Interviewer: The target is a PH domain-containing protein: MQDCRVFSHNQLSGNLLRKFKNSNGWQKLWVVFTNFSLFFYKSHQDDYPLASLPLLGYSVTIPSDSENIHKDYVFKLHFKSHVYYFRSESEYSFERWMEVIRSATTSASRNQVPSRKETSPY

The starting binder is a nanobody: QVQLVESGGGLVQAGGSLRLSCAASRSNVIIDTMGWYRQAPGKQRELVADILYDGTTNYADSVKGRFTIARDNAKNTAYLQMNSLKPEDTAVYYCNAIMELEFGRELWGQGTQVTVSS

A model of the two together, with the target as the first chain:
């Protein structure tokens, strides 16, 4: 199953669904992660992004049950008052997106040394 | 550089109808919410109706059943059909757009006068 493409270390593209605020609806977007940023396109064939999010300062987490999001493979991006929910269509895609985004938010923070893995082991 | 271009206002007798339009100047942007607010002389600007990208609508109680909002996502254009107009609907109507992926950036049109005479 392949609903995303990895081009190099810390580069990823694929479809993600973005939650509409104040609605249960989700918008399908072509998303490109590169250069510590997300770029959003209507489709993979479009030349210009519709929007972009530089990830400096964001945190990425999995929404809690109290957030009433009843979908699998959802992650949440949060910075100050800005919250975005995205979901992938597969566990594989979800893990890839979490890996690159988590790495980018850690690497972009000057206050974080390369930390130990989540208490290695494993 | 995205601007909202409004049209469709004017003078109409009570009981009449008008249709407002609001188009974004670019089609290659995501506009999460489009809608109208209105402001009568001496009053605060109030929400009239809005519509989400997925078609979910919201109306002020004062216009429910008389006004209908719709959007064409391919053109980034919204329409407000105003039926059974009353003198109290007289106001400047402002188109509004919210772009959530640009940190909730909010755009406003220049305003369109709607005047309902008895």
């Amino acid at each position: 199953m392949q609903d995303c493409r990895v081009f190099s270390h810390n580069q990823l593209s694929g479809n993600l669904l973005r939650k509409f605020k104040n609605s249960n609806g989700w918008q399908k977007l072509w998303v490109v992660f590169t250069n510590f940023s997300l770029f959003f396109y209507k489709s993979h064939q479009d030349d210009y992004p519709l929007a972009s999010l530089p990830l400096l300062g964001y945190s990425v987490t999995i929404p809690s049950d109290s957030e009433n999001i009843h979908k699998d493979y959802v992650f949440k991006l949060h910075f100050k008052s800005h919250v975005y929910y995205f979901r992938s269509e597969s566990e594989y895609s979800f893990e890839r997106w979490m890996e690159v985004i988590r790495s980018a938010t850690t690497s972009a923070s000057r206050n974080q040394v390369p930390s130990r893995k989540e208490t290695s082991p494993y | 550089q995205v601007q909202l271009v409004e049209s469709g206002g004017g003078l109409v007798q009570a009981g009449g109808s008008l249709r407002l339009s609001c188009a974004a100047s670019r089609s290659n942007v995501i506009i999460d919410t489009m809608g109208w607010y209105r402001q009568a002389p001496g009053k605060q600007r109030e929400l009239v109706a809005d519509i989400l990208y997925d078609g979910t609508t919201n109306y002020a109680d004062s216009v429910k059943g008389r006004f209908t909002i719709a959007r064409d996502n391919a053109k980034n254009t919204a329409y407000l059909q105003m039926n059974s107009l009353k003198p109290e609907d007289t106001a400047v109507y402002y188109c509004n757009a919210i772009m959530e992926l640009e940190f909730g950036r909010e755009l406003w049109g220049q305003g369109t006068q709607v005047t309902v005479s008895s």

Where do they meet?

Designer: The nanobody's binding loops, CDR1, CDR2 and CDR3, cover target strands carrying Arg18, Leu29, Phe40, Leu50, Ala51, Leu53, His82 and Tyr84, along with a target loop running from Phe20 to Ser23. Numbering is sequential along each chain and follows no antibody scheme. Every structure and outcome here is computed, not measured.

Interviewer: What happens when aspartate 32 to glycine is tried in the binder's CDR1?

Designer: Predicted binding is far weaker. Asp32 forms a salt bridge with the target's Arg18, and with glycine there, the binder cannot be placed reliably. Losing that charge pair is the likely cause, though glycine may also loosen the loop.

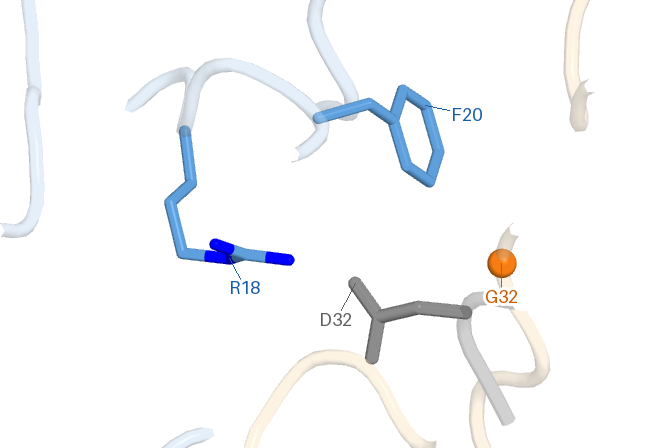
Aspartate 32 to glycine is shown near the target's Arg18 and Phe20, with the old side chain gray, the new one orange and target residues blue. These views use one predicted model apiece and draw its polar contacts as dashes; the text follows the consensus of the predictions, so the two can differ.

Interviewer: And isoleucine 30 to serine, in the same loop?

Designer: It ranks better and becomes the running best. Ile30 rests against the target's Leu29 and Leu50. Serine gives up the Leu29 contact, stays against Leu50 and hydrogen-bonds to the target's Gln27. A small hydroxyl group seems to suit this spot, where polar and hydrophobic surfaces meet.

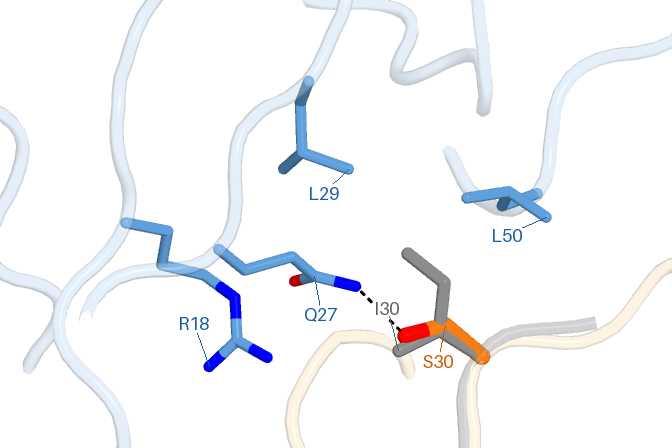
Isoleucine 30 to serine is shown with the target's Arg18, Gln27, Leu29 and Leu50.

Interviewer: In CDR3, what does phenylalanine 103 to arginine do?

Designer: It is predicted to strengthen binding, so it joins Ser30 in the running best. Phe103 lies against the target's Leu53 and His82. Arginine keeps the His82 contact and hydrogen-bonds to the backbone of the target's Pro54, while its own backbone bonds to His82 and Tyr84. Elsewhere, the binder's Leu52 settles against the target's Asn22, and its Leu101 against the target's Leu29. A long side chain with a polar tip may make fuller use of this area than a ring can.

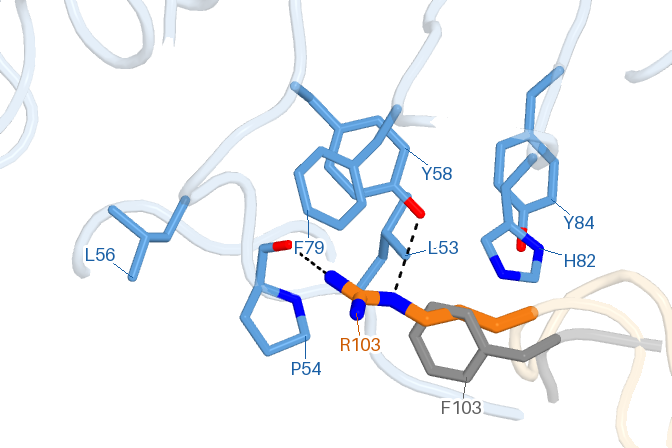
Phenylalanine 103 to arginine is shown with target residues including Leu53, Pro54, His82 and Tyr84.

Interviewer: How about valine 29 to threonine, in CDR1?

Designer: That variant underperforms in silico and is dropped. Both residues only graze the target's Leu50, so the contacts don't explain the loss. Threonine has much the same shape as valine but is more polar, which may suit the loop less well.

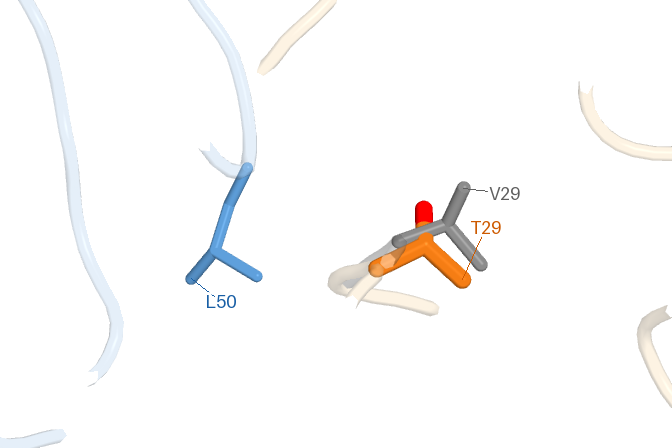
Valine 29 to threonine is shown beside the target's Leu50.

Interviewer: What comes of threonine 56 to arginine, in CDR2?

Designer: It ranks about the same, and threonine stays. Thr56 has no lasting contact with the target, whereas arginine reaches the backbone of the target's Asn22 with a hydrogen bond. That bond may barely repay the cost of restraining a flexible side chain and stripping away its water.

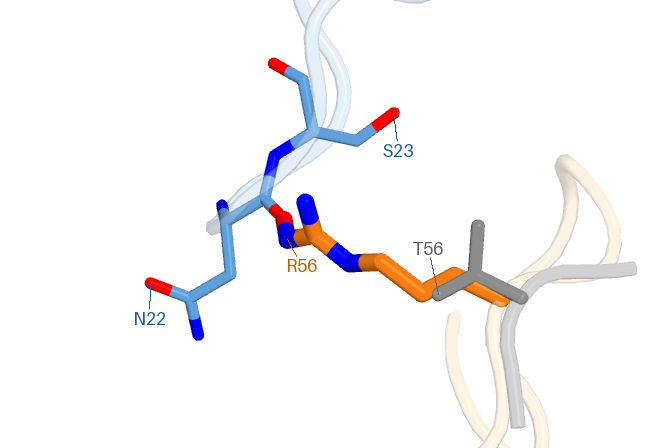
Threonine 56 to arginine is shown near the target's Asn22 and Ser23.

Interviewer: What about valine 29 to isoleucine?

Designer: Predicted binding is essentially unchanged, so valine remains. Isoleucine brushes the target's Leu50 just as lightly, and the binder's Ser27 loses a backbone hydrogen bond to the target's Lys42. Set beside the threonine result, this suggests that staying hydrophobic matters more here than an extra carbon.

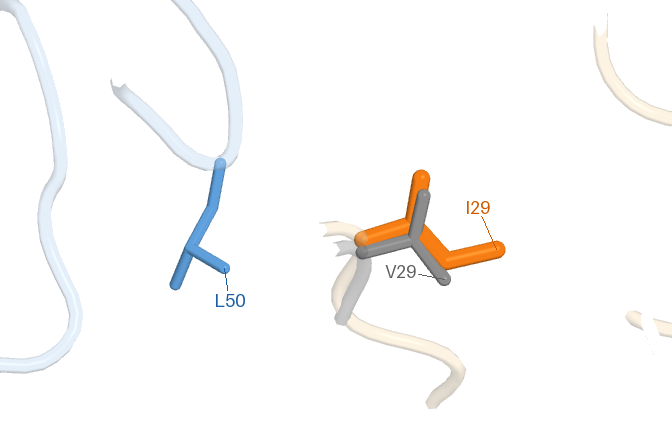
Valine 29 to isoleucine is shown beside the target's Leu50.

Interviewer: In CDR3, how does leucine 101 to methionine fare?

Designer: It ranks far worse and is discarded. Leu101 nestles against the target's Arg18, Leu29 and Phe40. Methionine touches all of these and Ala51 too, so no lost contact accounts for the drop. Perhaps leucine's branched shape fits the patch better than a flexible, unbranched chain does.

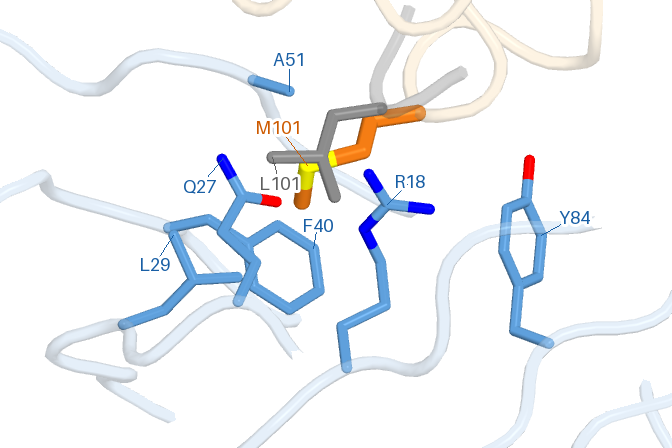
Leucine 101 to methionine is shown with target residues including Arg18, Leu29, Phe40 and Ala51.

Interviewer: And serine 27 to proline, in CDR1?

Designer: There is no clear difference in rank, and serine is kept. The backbone hydrogen bond from Ser27 to the target's Lys42 disappears, and proline makes no persistent contact. Meanwhile, the binder's Asn28 gains a hydrogen bond to the backbone of the target's Tyr48, which may offset the loss.

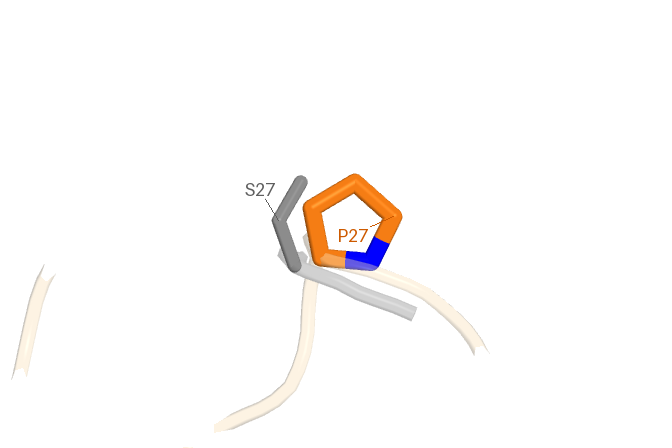
Serine 27 to proline is shown, with no target residue close enough to be drawn.

Interviewer: What is the effect of glutamate 102 to leucine, in CDR3?

Designer: It is predicted to destabilize the complex severely, so glutamate stays. Glu102 only skims the target's Leu50, Ala51 and Tyr84, yet with leucine no trustworthy arrangement of the complex emerges. Such light contacts don't explain this. Glutamate may help set the shape of the loop or keep this part of it facing water.

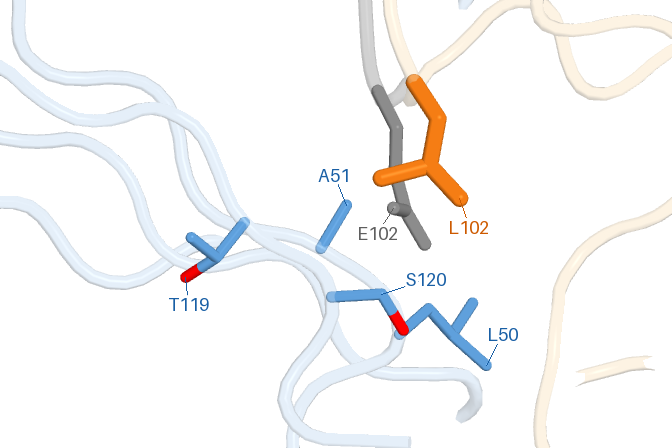
Glutamate 102 to leucine is shown with the target's Leu50, Ala51, Thr119 and Ser120.

Interviewer: Next door, what does leucine 101 to valine give?

Designer: Far weaker predicted binding, and the change is not kept. Leucine sits against the target's Arg18, Leu29 and Phe40, while valine leaves the binder without a dependable placement. Valine is shorter and branches closer to the backbone, so it may fail to fill the same space. As with methionine, hydrophobic character alone seems insufficient.

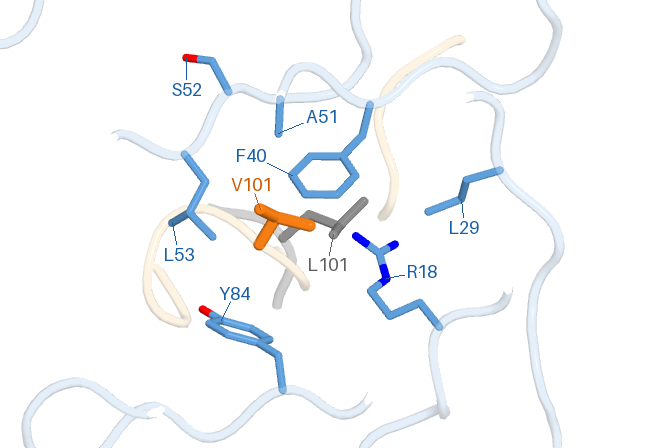
Leucine 101 to valine is shown with target residues including Arg18, Leu29, Phe40 and Tyr84.

Interviewer: What happens with arginine 103 to glutamate?

Designer: This variant outperforms the running best in silico and replaces it. Arginine's hydrogen bonds to the target's Pro54 and His82 go, while the contact with His82 and the backbone bond to Tyr84 remain. Glutamate also lies against the target's Leu53, hydrogen-bonds to Tyr58 and forms a salt bridge with Arg116. The binder's Ser27 loses its bond to the target's Lys42. Both arginine and glutamate offer a polar tip on a carbon stem, but a negative tip probably suits the nearby Arg116 better.

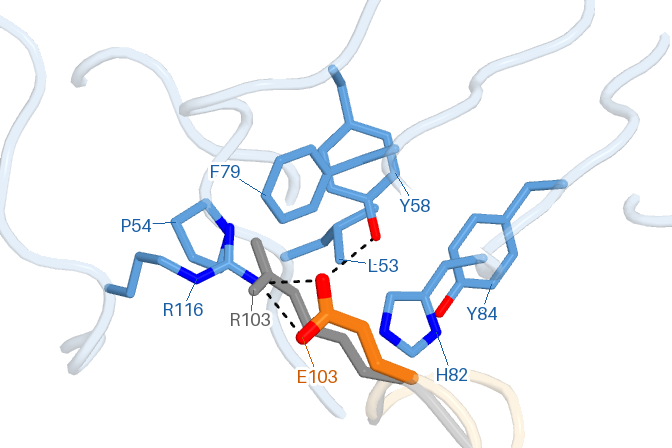
Arginine 103 to glutamate is shown with target residues including Leu53, Tyr58, His82, Tyr84 and Arg116.

Interviewer: Over in CDR2, how does leucine 52 to asparagine do?

Designer: It ranks level with the running best, which keeps leucine. Leu52 leans on the target's Asn22, and asparagine hydrogen-bonds to that residue's backbone instead. The two ways of meeting this target loop appear to be worth about the same.

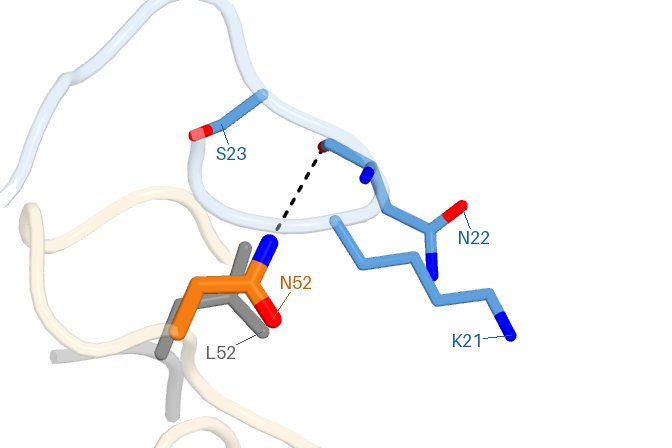
Leucine 52 to asparagine is shown with the target's Lys21, Asn22 and Ser23.

Interviewer: And glutamate 103 to glycine?

Designer: That is predicted to weaken binding, so Glu103 stays. Glycine loses the links to the target's Leu53, Tyr58 and Arg116, and has only faint contact with His82 and Tyr84. The binder's Ser27 regains its bond to the target's Lys42, which apparently does not compensate. The result supports the idea that the glutamate side chain itself contributes.

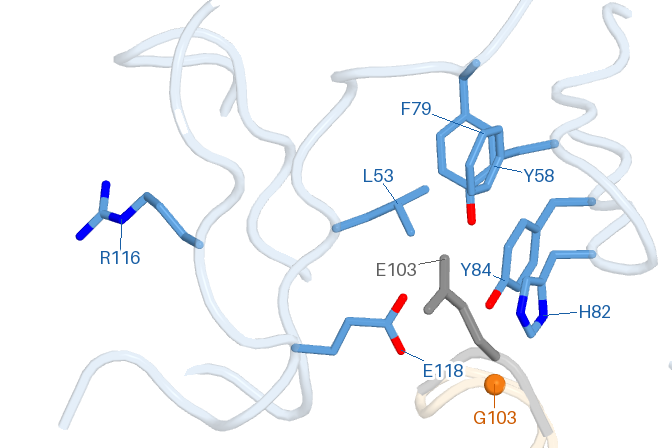
Glutamate 103 to glycine is shown with target residues including Leu53, Tyr58, His82, Tyr84 and Arg116.

Interviewer: With Glu103 in place, what does threonine 56 to arginine do?

Designer: Again the rank hardly moves, and the change is left out. Where threonine has no stable contact, arginine hydrogen-bonds to the backbone of the target's Asn22. This time the binder's Glu103 also loses its salt bridge with the target's Arg116, so that bridge may be only part of what makes glutamate useful.

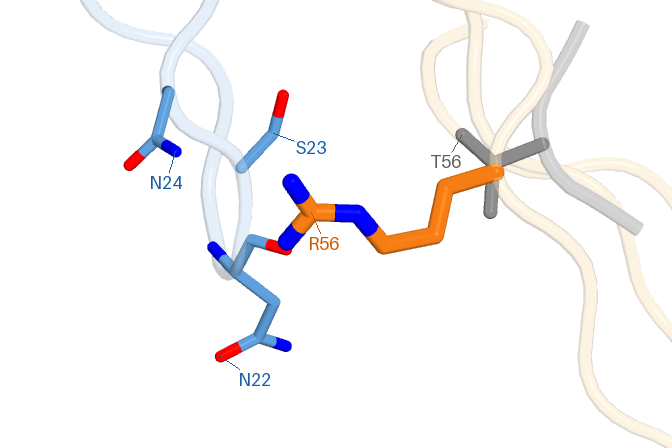
Threonine 56 to arginine is shown near the target's Asn22, Ser23 and Asn24.

Interviewer: In CDR1, what about asparagine 28 to aspartate?

Designer: It ranks worse and is set aside. Both residues lie at the fringe of the target's Tyr48, Pro49 and Leu50, and the binder's Leu101 gains contact with the target's Ala51. None of that explains the decline. Aspartate does add a charge and remove the amide's ability to donate hydrogen bonds, and either could matter.

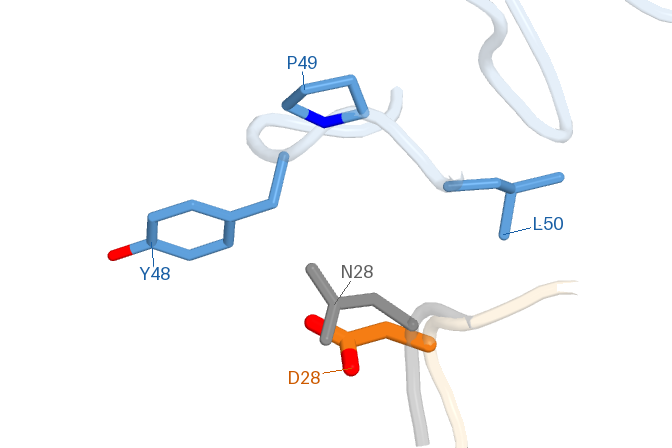
Asparagine 28 to aspartate is shown with the target's Tyr48, Pro49 and Leu50.

Interviewer: How does leucine 52 to glycine turn out?

Designer: Predicted binding holds about steady, and leucine is retained. The contact with the target's Asn22 goes, leaving glycine only just in reach of Ser23. Its neighbors in the binder adjust: Tyr53 makes a backbone hydrogen bond to the target's Ser23, while Asp54 presses against Ser23 and bonds to the backbone of Asn24. These gains may make up for the missing side chain.

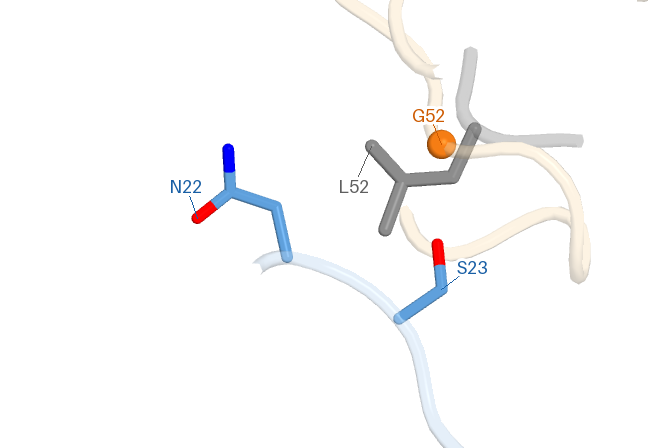
Leucine 52 to glycine is shown near the target's Asn22 and Ser23.

Interviewer: And asparagine 28 to valine?

Designer: It underperforms badly in silico and is not carried forward. Asparagine's light contact with the target's Tyr48, Pro49 and Leu50 gives way to glancing contact with Lys42 and Leu50, and the binder shifts position. Its Val29 now meets the target's Leu29 and Ala51 and makes a backbone hydrogen bond to Gln27. However, the binder's Ser30 leaves the target's Leu50, and its Leu101 leaves the target's Leu29. Since aspartate also ranks worse, asparagine may help hold CDR1 in shape.

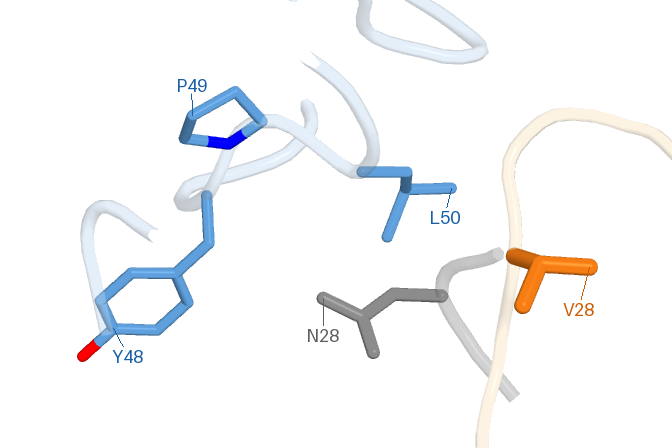
Asparagine 28 to valine is shown with the target's Tyr48, Pro49 and Leu50.

Interviewer: What does valine 29 to isoleucine do now that Glu103 is present?

Designer: Once more it ranks about the same, so valine stays. Either side chain has only marginal contact with the target's Leu50, and the added carbon seems to find nothing useful to touch.

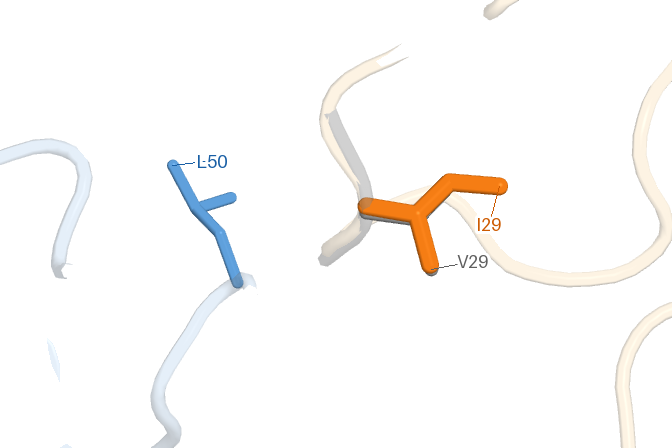
Valine 29 to isoleucine is shown next to the target's Leu50.

Interviewer: What about leucine 101 to phenylalanine?

Designer: It is predicted to weaken binding sharply, and leucine stays. Leucine's fit against the target's Arg18, Leu29 and Phe40 is replaced by a complex too uncertain to interpret. The rigid ring may be too bulky. Taken with methionine and valine, it points to a patch that is particular about both size and shape.

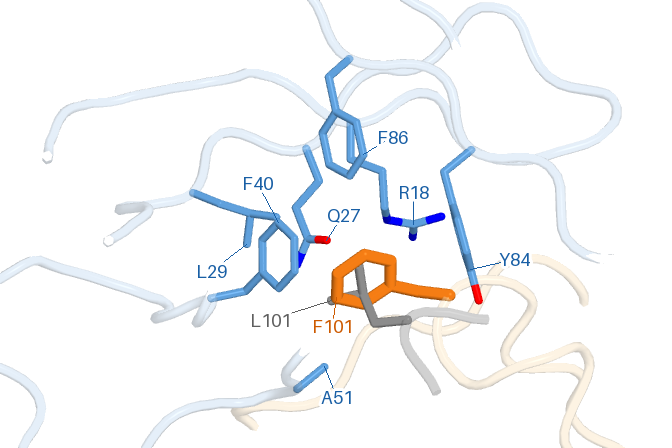
Leucine 101 to phenylalanine is shown with target residues including Arg18, Leu29, Phe40 and Tyr84.

Interviewer: Which design is best overall?

Designer: The one carrying isoleucine 30 to serine and phenylalanine 103 to glutamate, the latter reached by way of arginine. It ranks far better than the start and has a confidently predicted interface, though whether it really binds is unknown.

Its sequence is: QVQLVESGGGLVQAGGSLRLSCAASRSNVSIDTMGWYRQAPGKQRELVADILYDGTTNYADSVKGRFTIARDNAKNTAYLQMNSLKPEDTAVYYCNAIMELEEGRELWGQGTQVTVSS

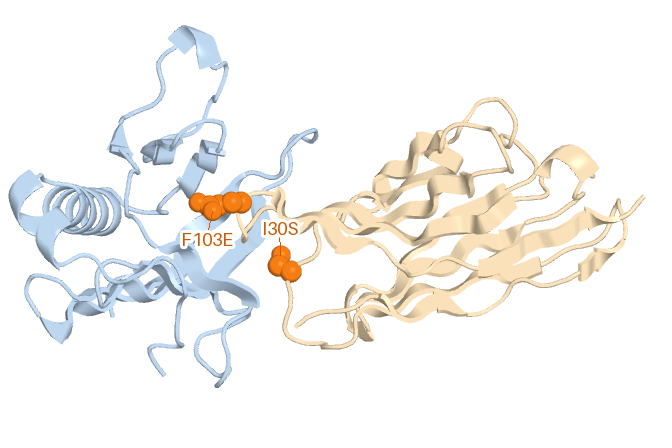
The whole final complex is shown with the target pale blue, the binder pale orange and the side chains that differ from the start as orange spheres.

Interviewer: So what does this target want from a binder?

Designer: The predictions favor aspartate at binder position 32, paired with the target's Arg18, and leucine at 101, fitted against the target's Arg18, Leu29 and Phe40. At 30 they favor a small polar residue, serine, that can hydrogen-bond to the target's Gln27. At 103 they prefer glutamate, whose stem lies along the target's Leu53 and His82 and whose tip reaches Tyr58 and Arg116.

The modelled interface also includes the binder's Tyr53 against the target's Phe20, its Asp54 bonded to Ser23, and its Glu100 linked to Lys21 and Tyr84, though no variant tests these positions. Binder positions 27, 52 and 56 tolerate the changes tried without gaining from them.

The predictions argue against glycine at 32 or 103, and against methionine, valine or phenylalanine at 101. They also call for care with binder residues that hardly meet the target, favoring asparagine over aspartate or valine at 28, a hydrophobic side chain over threonine at 29, and glutamate over leucine at 102.